# Mutating a nanobody against a DUF503 domain-containing protein

The target is a DUF503 domain-containing protein from Syntrophomonadaceae: MYVVYGKITLFLPYCSSLKEKRKIVLSIVDRVRKRFNVSIAEVDDHELWQRCSLGFAAVTAKHAEIESIIEAVYSSMDRHINQLQILSFHYDITRPSDK

The starting nanobody, numbered sequentially along its chain, is: QVQLVETGGGLVQAGGSLRLSCAASGNSRVFHRMGWYRQAPGKQRELVAAINSYGSAGYADSVQGRFTISRDNAKNAVYLQMNSLTPEDTAVYFCNAFRVTRGGVPDDSNYWGQGTQVTVSS

Here is the predicted structure of the unmutated complex.
Amino acid sequence: MYVVYGKITLFLPYCSSLKEKRKIVLSIVDRVRKRFNVSIAEVDDHELWQRCSLGFAAVTAKHAEIESIIEAVYSSMDRHINQLQILSFHYDITRPSDK
Amino acid sequence: QVQLVETGGGLVQAGGSLRLSCAASGNSRVFHRMGWYRQAPGKQRELVAAINSYGSAGYADSVQGRFTISRDNAKNAVYLQMNSLTPEDTAVYFCNAFRVTRGGVPDDSNYWGQGTQVTVSS
């Protein structure tokens, strides 16, 4: 069993309201959730129009799915390539003890 | 250690063209995203164009239809063809490369070049 988890920090230079930010964030979150059973949410910067911090986690039995999960999370933001800059995207994997 | 080296800047008359090039050294991995930003004196740095590893590109409204971004994944290089230049395009142009990083200690996801000056005279 593998647990994949990460944090993403975004800069949204053209957002001028929380409403505009929310539309982009929801587009990202909804697209990720449709492809994989991933927990993803805004975890910081809630009051900032031009910043977004996303946290995500997923459980998988298959190591091969980890790359697909990371690609799905990344590609959801890539549809907004002209509206955002990804300041950081870090992930890691933990493997709880097998029995 | 990744270093981005920009070339192709310079002085050009309005209506002219330039091609910017940027290549990464010290890294064999393909970047998830490469792009060009610019900063004019007294203004904030702004996105010009970005392109992902599959060739899908996005542009700022002010350059749409005039500029074309492309990349060569084998060379870890990104290019910006700039046509129909106007004095408003005068700025320092910065190359940017981004990749997803793995690890418990934060690592740089973004790499920046030193910038190349583009000056458009009328």

All structures and binding effects here are model predictions, and experiments might show something different.

1. There is reason to expect that His32→Tyr + Arg33→Ile + Asn110→His makes binding much weaker. In CDR1, Arg33 hydrogen-bonds to the backbone of target Ile81 and Leu84, which the isoleucine side chain cannot do. In CDR3, His110 keeps the bond to the backbone of target Ile86 but loses that to Leu87. Tyr32 still rests against target Tyr74. Lost hydrogen bonds may explain the decline, though no single mutation can be blamed. The starting design remains the current lead.

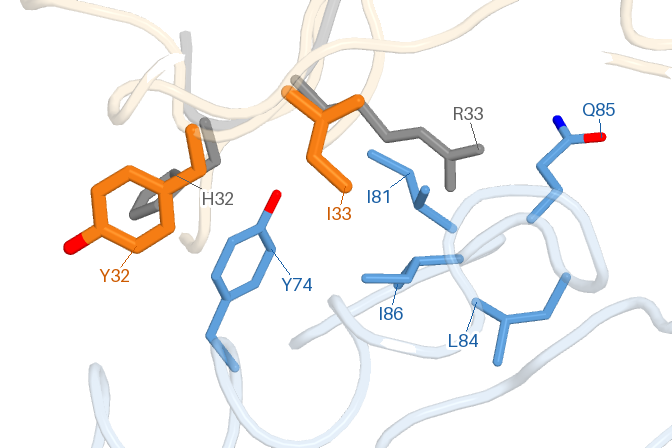
Arg33→Ile and His32→Tyr near target Tyr74, Ile81 and Leu84, with old side chains gray, new ones orange and target residues blue. The close-ups each come from a single predicted structure, whose polar contacts are dashed; only those that persist from model to model count as bonds in the text.

2. Introduce Arg33→Lys and what you get is essentially no shift in predicted binding. Lysine keeps the positive charge and the contact with target Ile81 but gives up arginine's bonds to the target backbone. A new hydrogen bond between binder His32 and target Glu71 may compensate. The mutation is not kept.

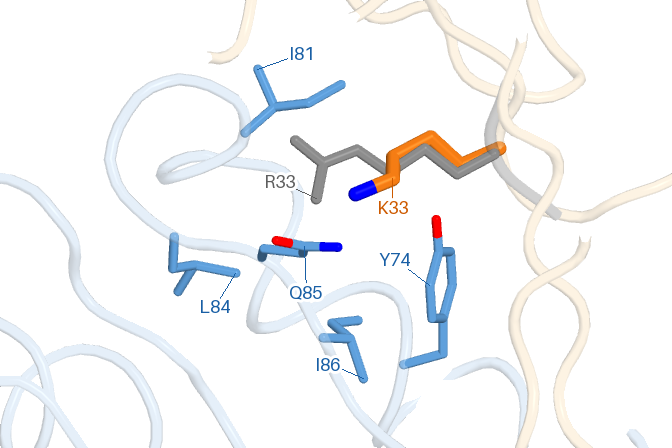
Arg33→Lys beside target Tyr74, Ile81 and Leu84.

3. Mutant Ala50→Asp; predicted target binding is diminished. Both versions of this CDR2 residue touch target Ile81, but aspartate puts a charge against that hydrophobic side chain, which is probably costly. Binder Arg33 also loses its bond to target Leu84, and framework Leu47 parts from target Asn82. Alanine stays.

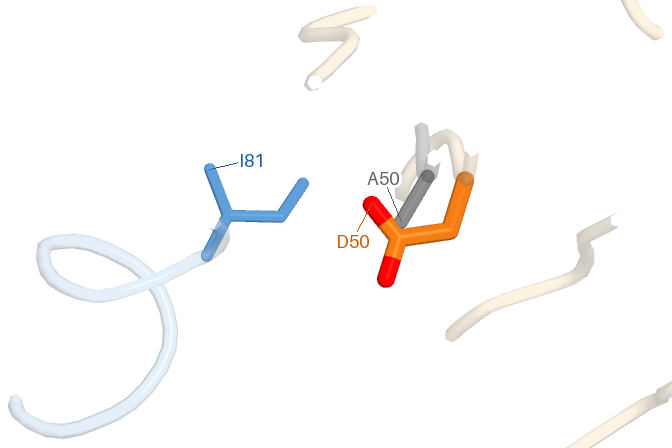
Ala50→Asp next to target Ile81.

4. Asn52→Gly can be expected to make binding neither stronger nor weaker. This CDR2 asparagine hydrogen-bonds to target Asp78, whereas glycine only grazes the surface. Binder Ser56 picks up a bond to the same aspartate, suggesting that a neighbor in the loop can stand in. The current lead is unchanged.

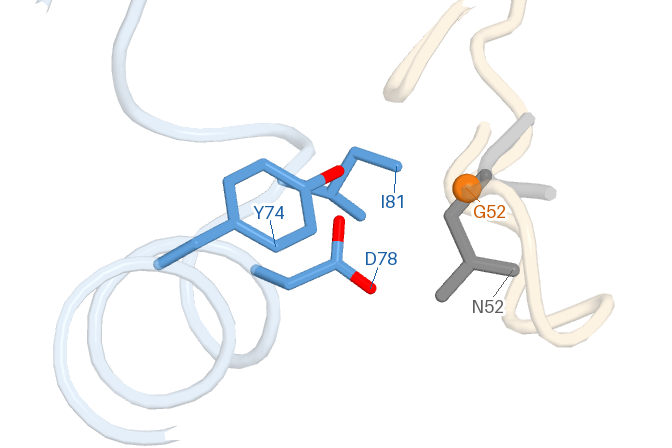
Asn52→Gly with target Tyr74, Asp78 and Ile81.

5. Introduce Ser109→Asn and you get an improvement in predicted binding. In CDR3, serine touches target Ser88 and hydrogen-bonds to the backbone of Phe89. Asparagine preserves these interactions, lies against target Phe89 and His90, and adds a hydrogen bond to His90. Its longer polar side chain seems to reach more of this target strand. The variant becomes the current lead.

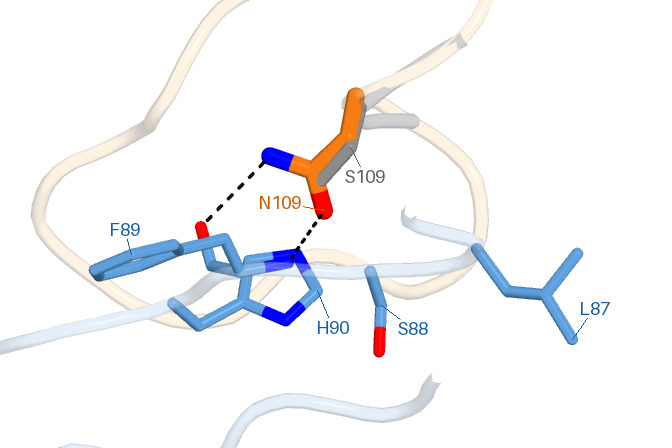
Ser109→Asn along target Ser88, Phe89 and His90.

6. Mutant Arg33→Lys + Phe98→Tyr + Val105→Ile; computed binding is sharply diminished. In the current lead, Arg33 bonds to the target backbone, CDR3 Phe98 sits among target Tyr74, Ile86 and Phe89, and the backbone of CDR3 Val105 bonds to target His90. The variant cannot be placed reliably on the target, so there are no new contacts to explain the result. The lysine was tolerated earlier, which casts suspicion on the CDR3 mutations without proving either responsible. None is kept.

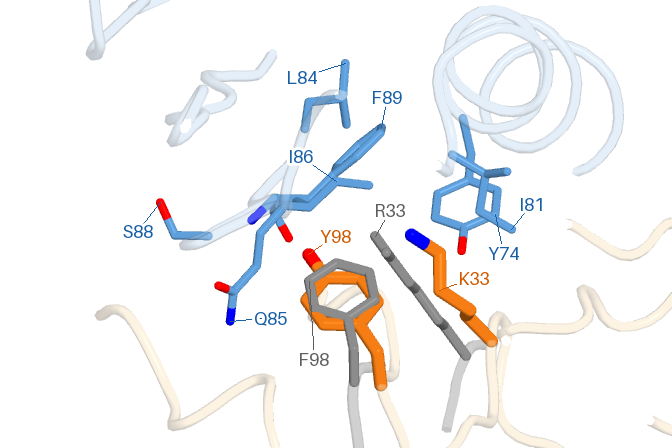
Phe98→Tyr and Arg33→Lys with target Tyr74, Ile81, Ile86 and Phe89.

7. There is reason to expect that Ile51→Tyr + Gly58→Glu + Asp108→Gln leaves binding about as it was. In CDR2, Glu58 gains contact with target Ile81, while Tyr51 finds no lasting partner. In CDR3, Gln108 drops the aspartate's bond to target His90. Binder Arg33 trades its bonds to the target backbone for a salt bridge with Asp78. Gains and losses appear to cancel, and the current lead stands.

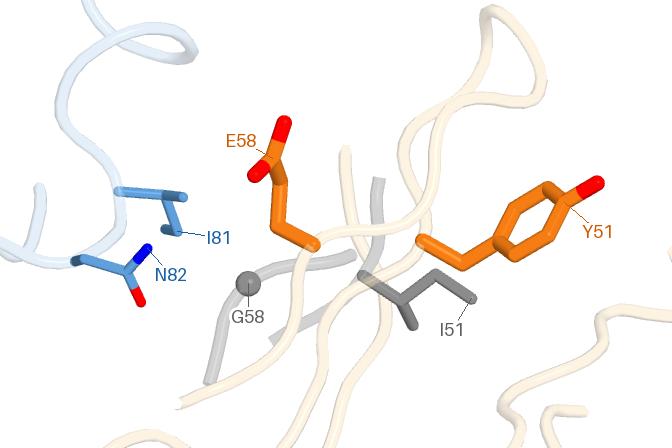
Gly58→Glu and Ile51→Tyr near target Ile81 and Asn82.

8. Introduce Gly103→Ile and the model gives an improvement in binding. This CDR3 glycine pairs with target Tyr91 through backbone hydrogen bonding. Isoleucine holds that pairing and lays a side chain across target His90, Tyr91 and Asp92. The added packing probably helps, and β-branched residues generally suit an extended strand. Ile103 joins Asn109 in the current lead.

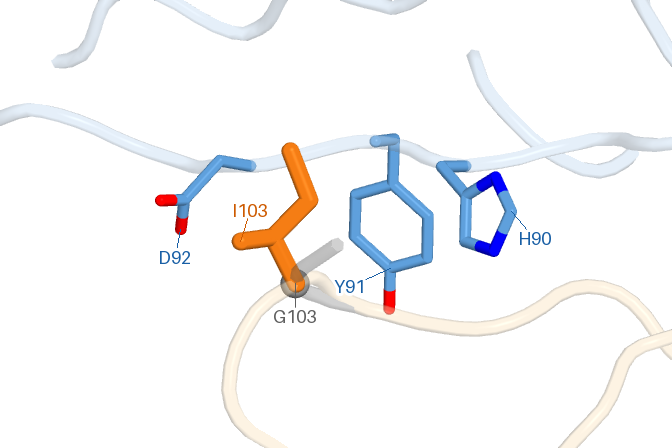
Gly103→Ile beside target His90, Tyr91 and Asp92.

9. Mutant Phe98→His; predicted binding is greatly diminished. Histidine still touches target Tyr74 and Ile86, and even hydrogen-bonds to Tyr74, but it loses contact with Phe89. The backbone bond from binder His32 to target Tyr74 also disappears. A smaller, more polar ring seems a poor match for this largely hydrophobic patch, so Phe98 stays.

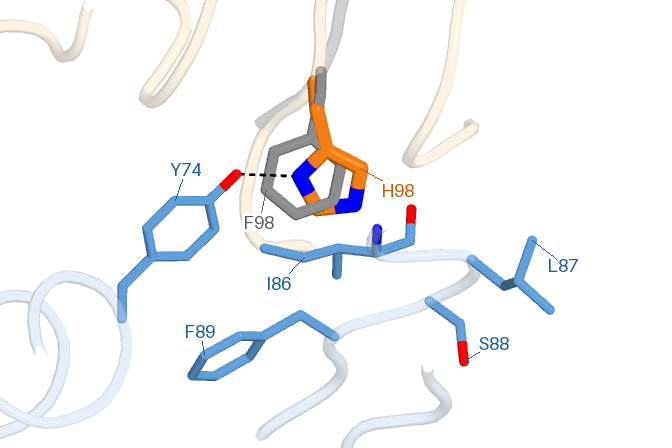
Phe98→His among target Tyr74, Ile86 and Phe89.

10. Val100→Ile is expected to make binding neither stronger nor weaker. This CDR3 valine nestles among target Tyr74, Phe89 and Tyr91. The larger isoleucine also reaches target Ile70, and binder Trp112 gains contact with target Gln85. Additional contacts need not bring a clear benefit, perhaps because valine already fills the site adequately. The current lead keeps valine.

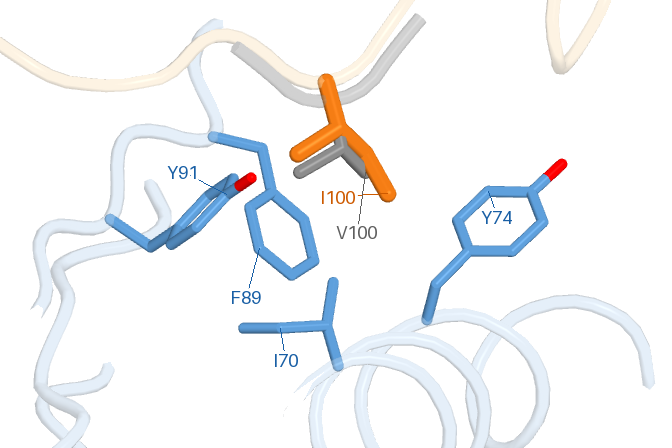
Val100→Ile among target Ile70, Tyr74, Phe89 and Tyr91.

11. Introduce Asn52→Ser + Ser56→Thr + Val100→Ile and what you get is better predicted binding. Ile100 again reaches target Ile70. In CDR2, Ser52 loses the asparagine's bond to target Asp78, Thr56 only brushes the surface, and Tyr54 gains a hydrogen bond to target Glu71. Since Val100→Ile alone made little difference, the CDR2 mutations presumably contribute, perhaps by repositioning their loop. All three enter the current lead.

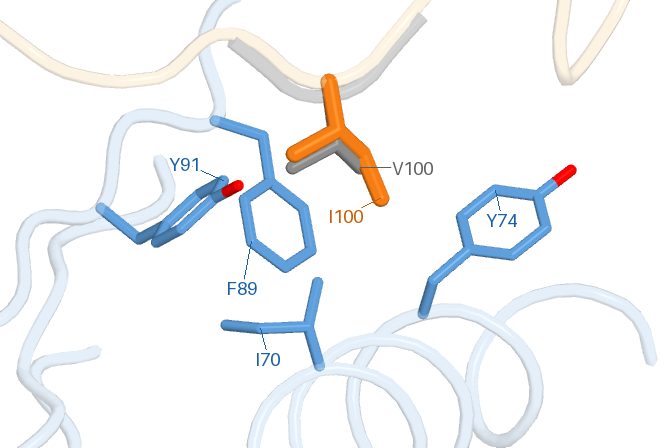
Val100→Ile with target Ile70, Tyr74, Phe89 and Tyr91.

12. Mutant Arg102→Phe; modelled binding is diminished. This CDR3 arginine lies against target Tyr91 and Ile93 and forms a salt bridge with Asp92. Phenylalanine touches the same residues but has no charge to pair with the aspartate. Packing alone apparently cannot replace that attraction, and Arg102 is retained.

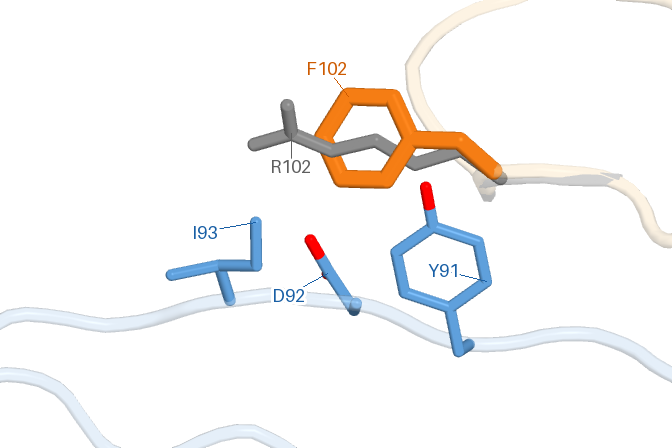
Arg102→Phe beside target Tyr91, Asp92 and Ile93.

13. There is reason to expect that Tyr54→Ile makes little difference to binding. The tyrosine's hydrogen bond to target Glu71 is lost, and isoleucine makes no persistent contact. That bond therefore seems dispensable, a warning against crediting it with the gain in variant 11. The current lead keeps Tyr54.

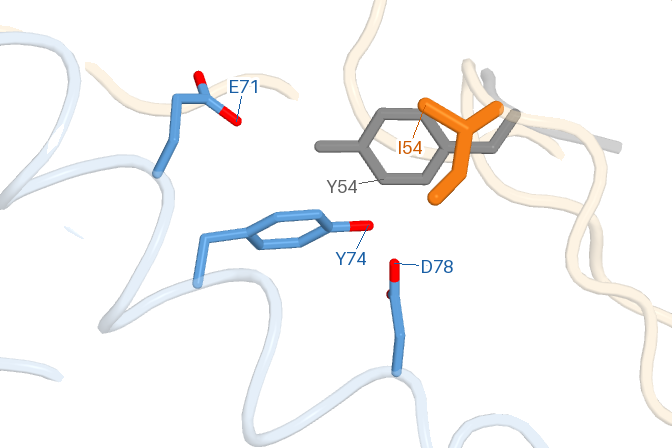
Tyr54→Ile near target Glu71, Tyr74 and Asp78.

14. Introduce Phe98→Tyr + Arg102→Leu + Ile103→Lys and you get a steep decline in predicted binding. Tyr98 bonds to the backbone of target Phe89 and leaves Tyr74, while binder Thr101 loses its own bonds to Phe89, so the new hydroxyl may compete with the strand pairing. Leu102 also forfeits the salt bridge to target Asp92, and Lys103 no longer packs against target His90 and Tyr91. These effects cannot be separated, and the variant is set aside.

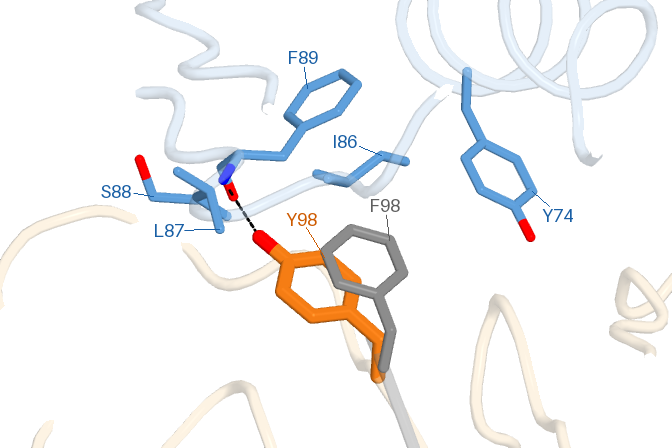
Phe98→Tyr with target Tyr74, Ile86, Ser88 and Phe89.

15. Mutant Arg33→Val + Ile51→Val + Thr101→Val; predicted target binding is enhanced. Arg33, which in the current lead forms a salt bridge with target Asp78 and contacts Ile81 and Leu84, gives way to a valine against target Tyr74. Binder Thr56 now bonds to Asp78, and binder Tyr54 settles against target Ser75 and Asp78. Val101 preserves the backbone pairing with target Phe89 and Tyr91, and meets His90 through packing instead of a hydrogen bond. Binder position 51 remains peripheral. A better nonpolar fit may underlie the gain, but the credit belongs to the set, which enters the current lead.

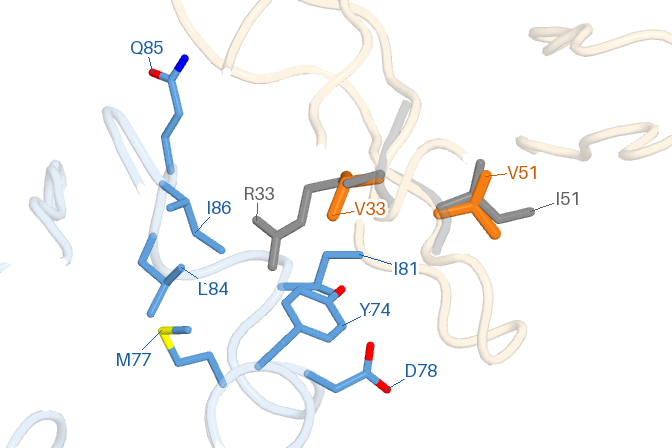
Arg33→Val and Ile51→Val near target Tyr74, Asp78, Ile81 and Leu84.

16. Tyr59→Gln can be expected to leave binding much the same. The CDR2 tyrosine only skims target Asn82, whereas glutamine bonds to it through its backbone. Binder Tyr54 meanwhile loses contact with target Asp78, possibly offsetting the new bond. The mutation is not kept.

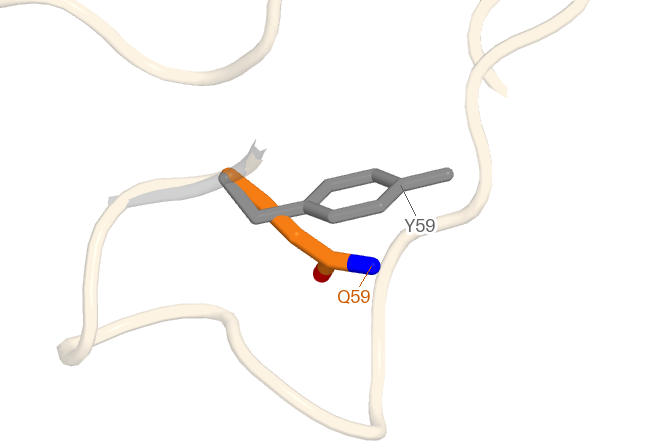
Close-up of Tyr59→Gln in the nanobody.

The best design overall is variant 15, which is predicted to bind far better than the start and has a confidently modelled interface. It carries Arg33→Val + Ile51→Val + Asn52→Ser + Ser56→Thr + Val100→Ile + Thr101→Val + Gly103→Ile + Ser109→Asn.

Its sequence is: QVQLVETGGGLVQAGGSLRLSCAASGNSRVFHVMGWYRQAPGKQRELVAAVSSYGTAGYADSVQGRFTISRDNAKNAVYLQMNSLTPEDTAVYFCNAFRIVRIGVPDDNNYWGQGTQVTVSS

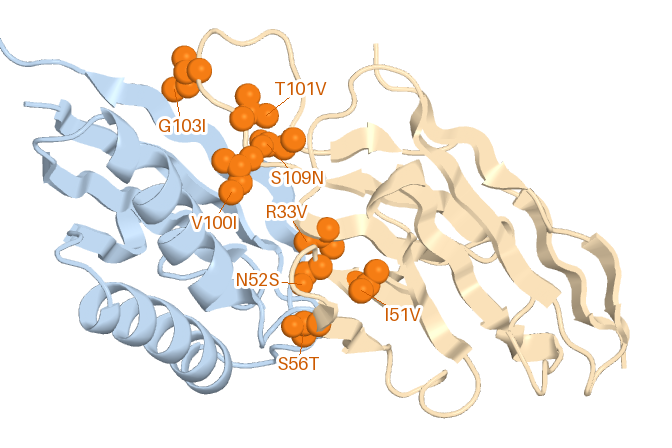
The whole final complex, with the target pale blue, the binder pale orange and side chains that differ from the start as orange spheres.

The predictions favor a binder whose CDR3 pairs, backbone to backbone, with the target strand at Phe89 and Tyr91. β-branched side chains suit binder positions 101 and 103, which make that pairing. Position 98 favors phenylalanine against target Ile86 and Phe89, while position 100 accepts valine or isoleucine among the target's aromatic rings. Binder Arg102 supplies a positive charge for target Asp92, and asparagines at binder positions 109 and 110 hydrogen-bond to the target backbone.

The other loops appear more adaptable. In the best design, binder His32 and Val33 rest against target Tyr74, Ala50 offers a small nonpolar surface to target Ile81, and small hydroxyl-bearing residues at binder positions 52 and 56 bond to target Asp78. Binder positions 54 and 59 tolerate the substitutions tried.

The predictions argue against a negative charge at binder position 50, an uncharged hydrophobic residue at 102, and a more polar ring at 98. That last warning is direct for histidine and only suggestive for tyrosine, which appears solely alongside other mutations.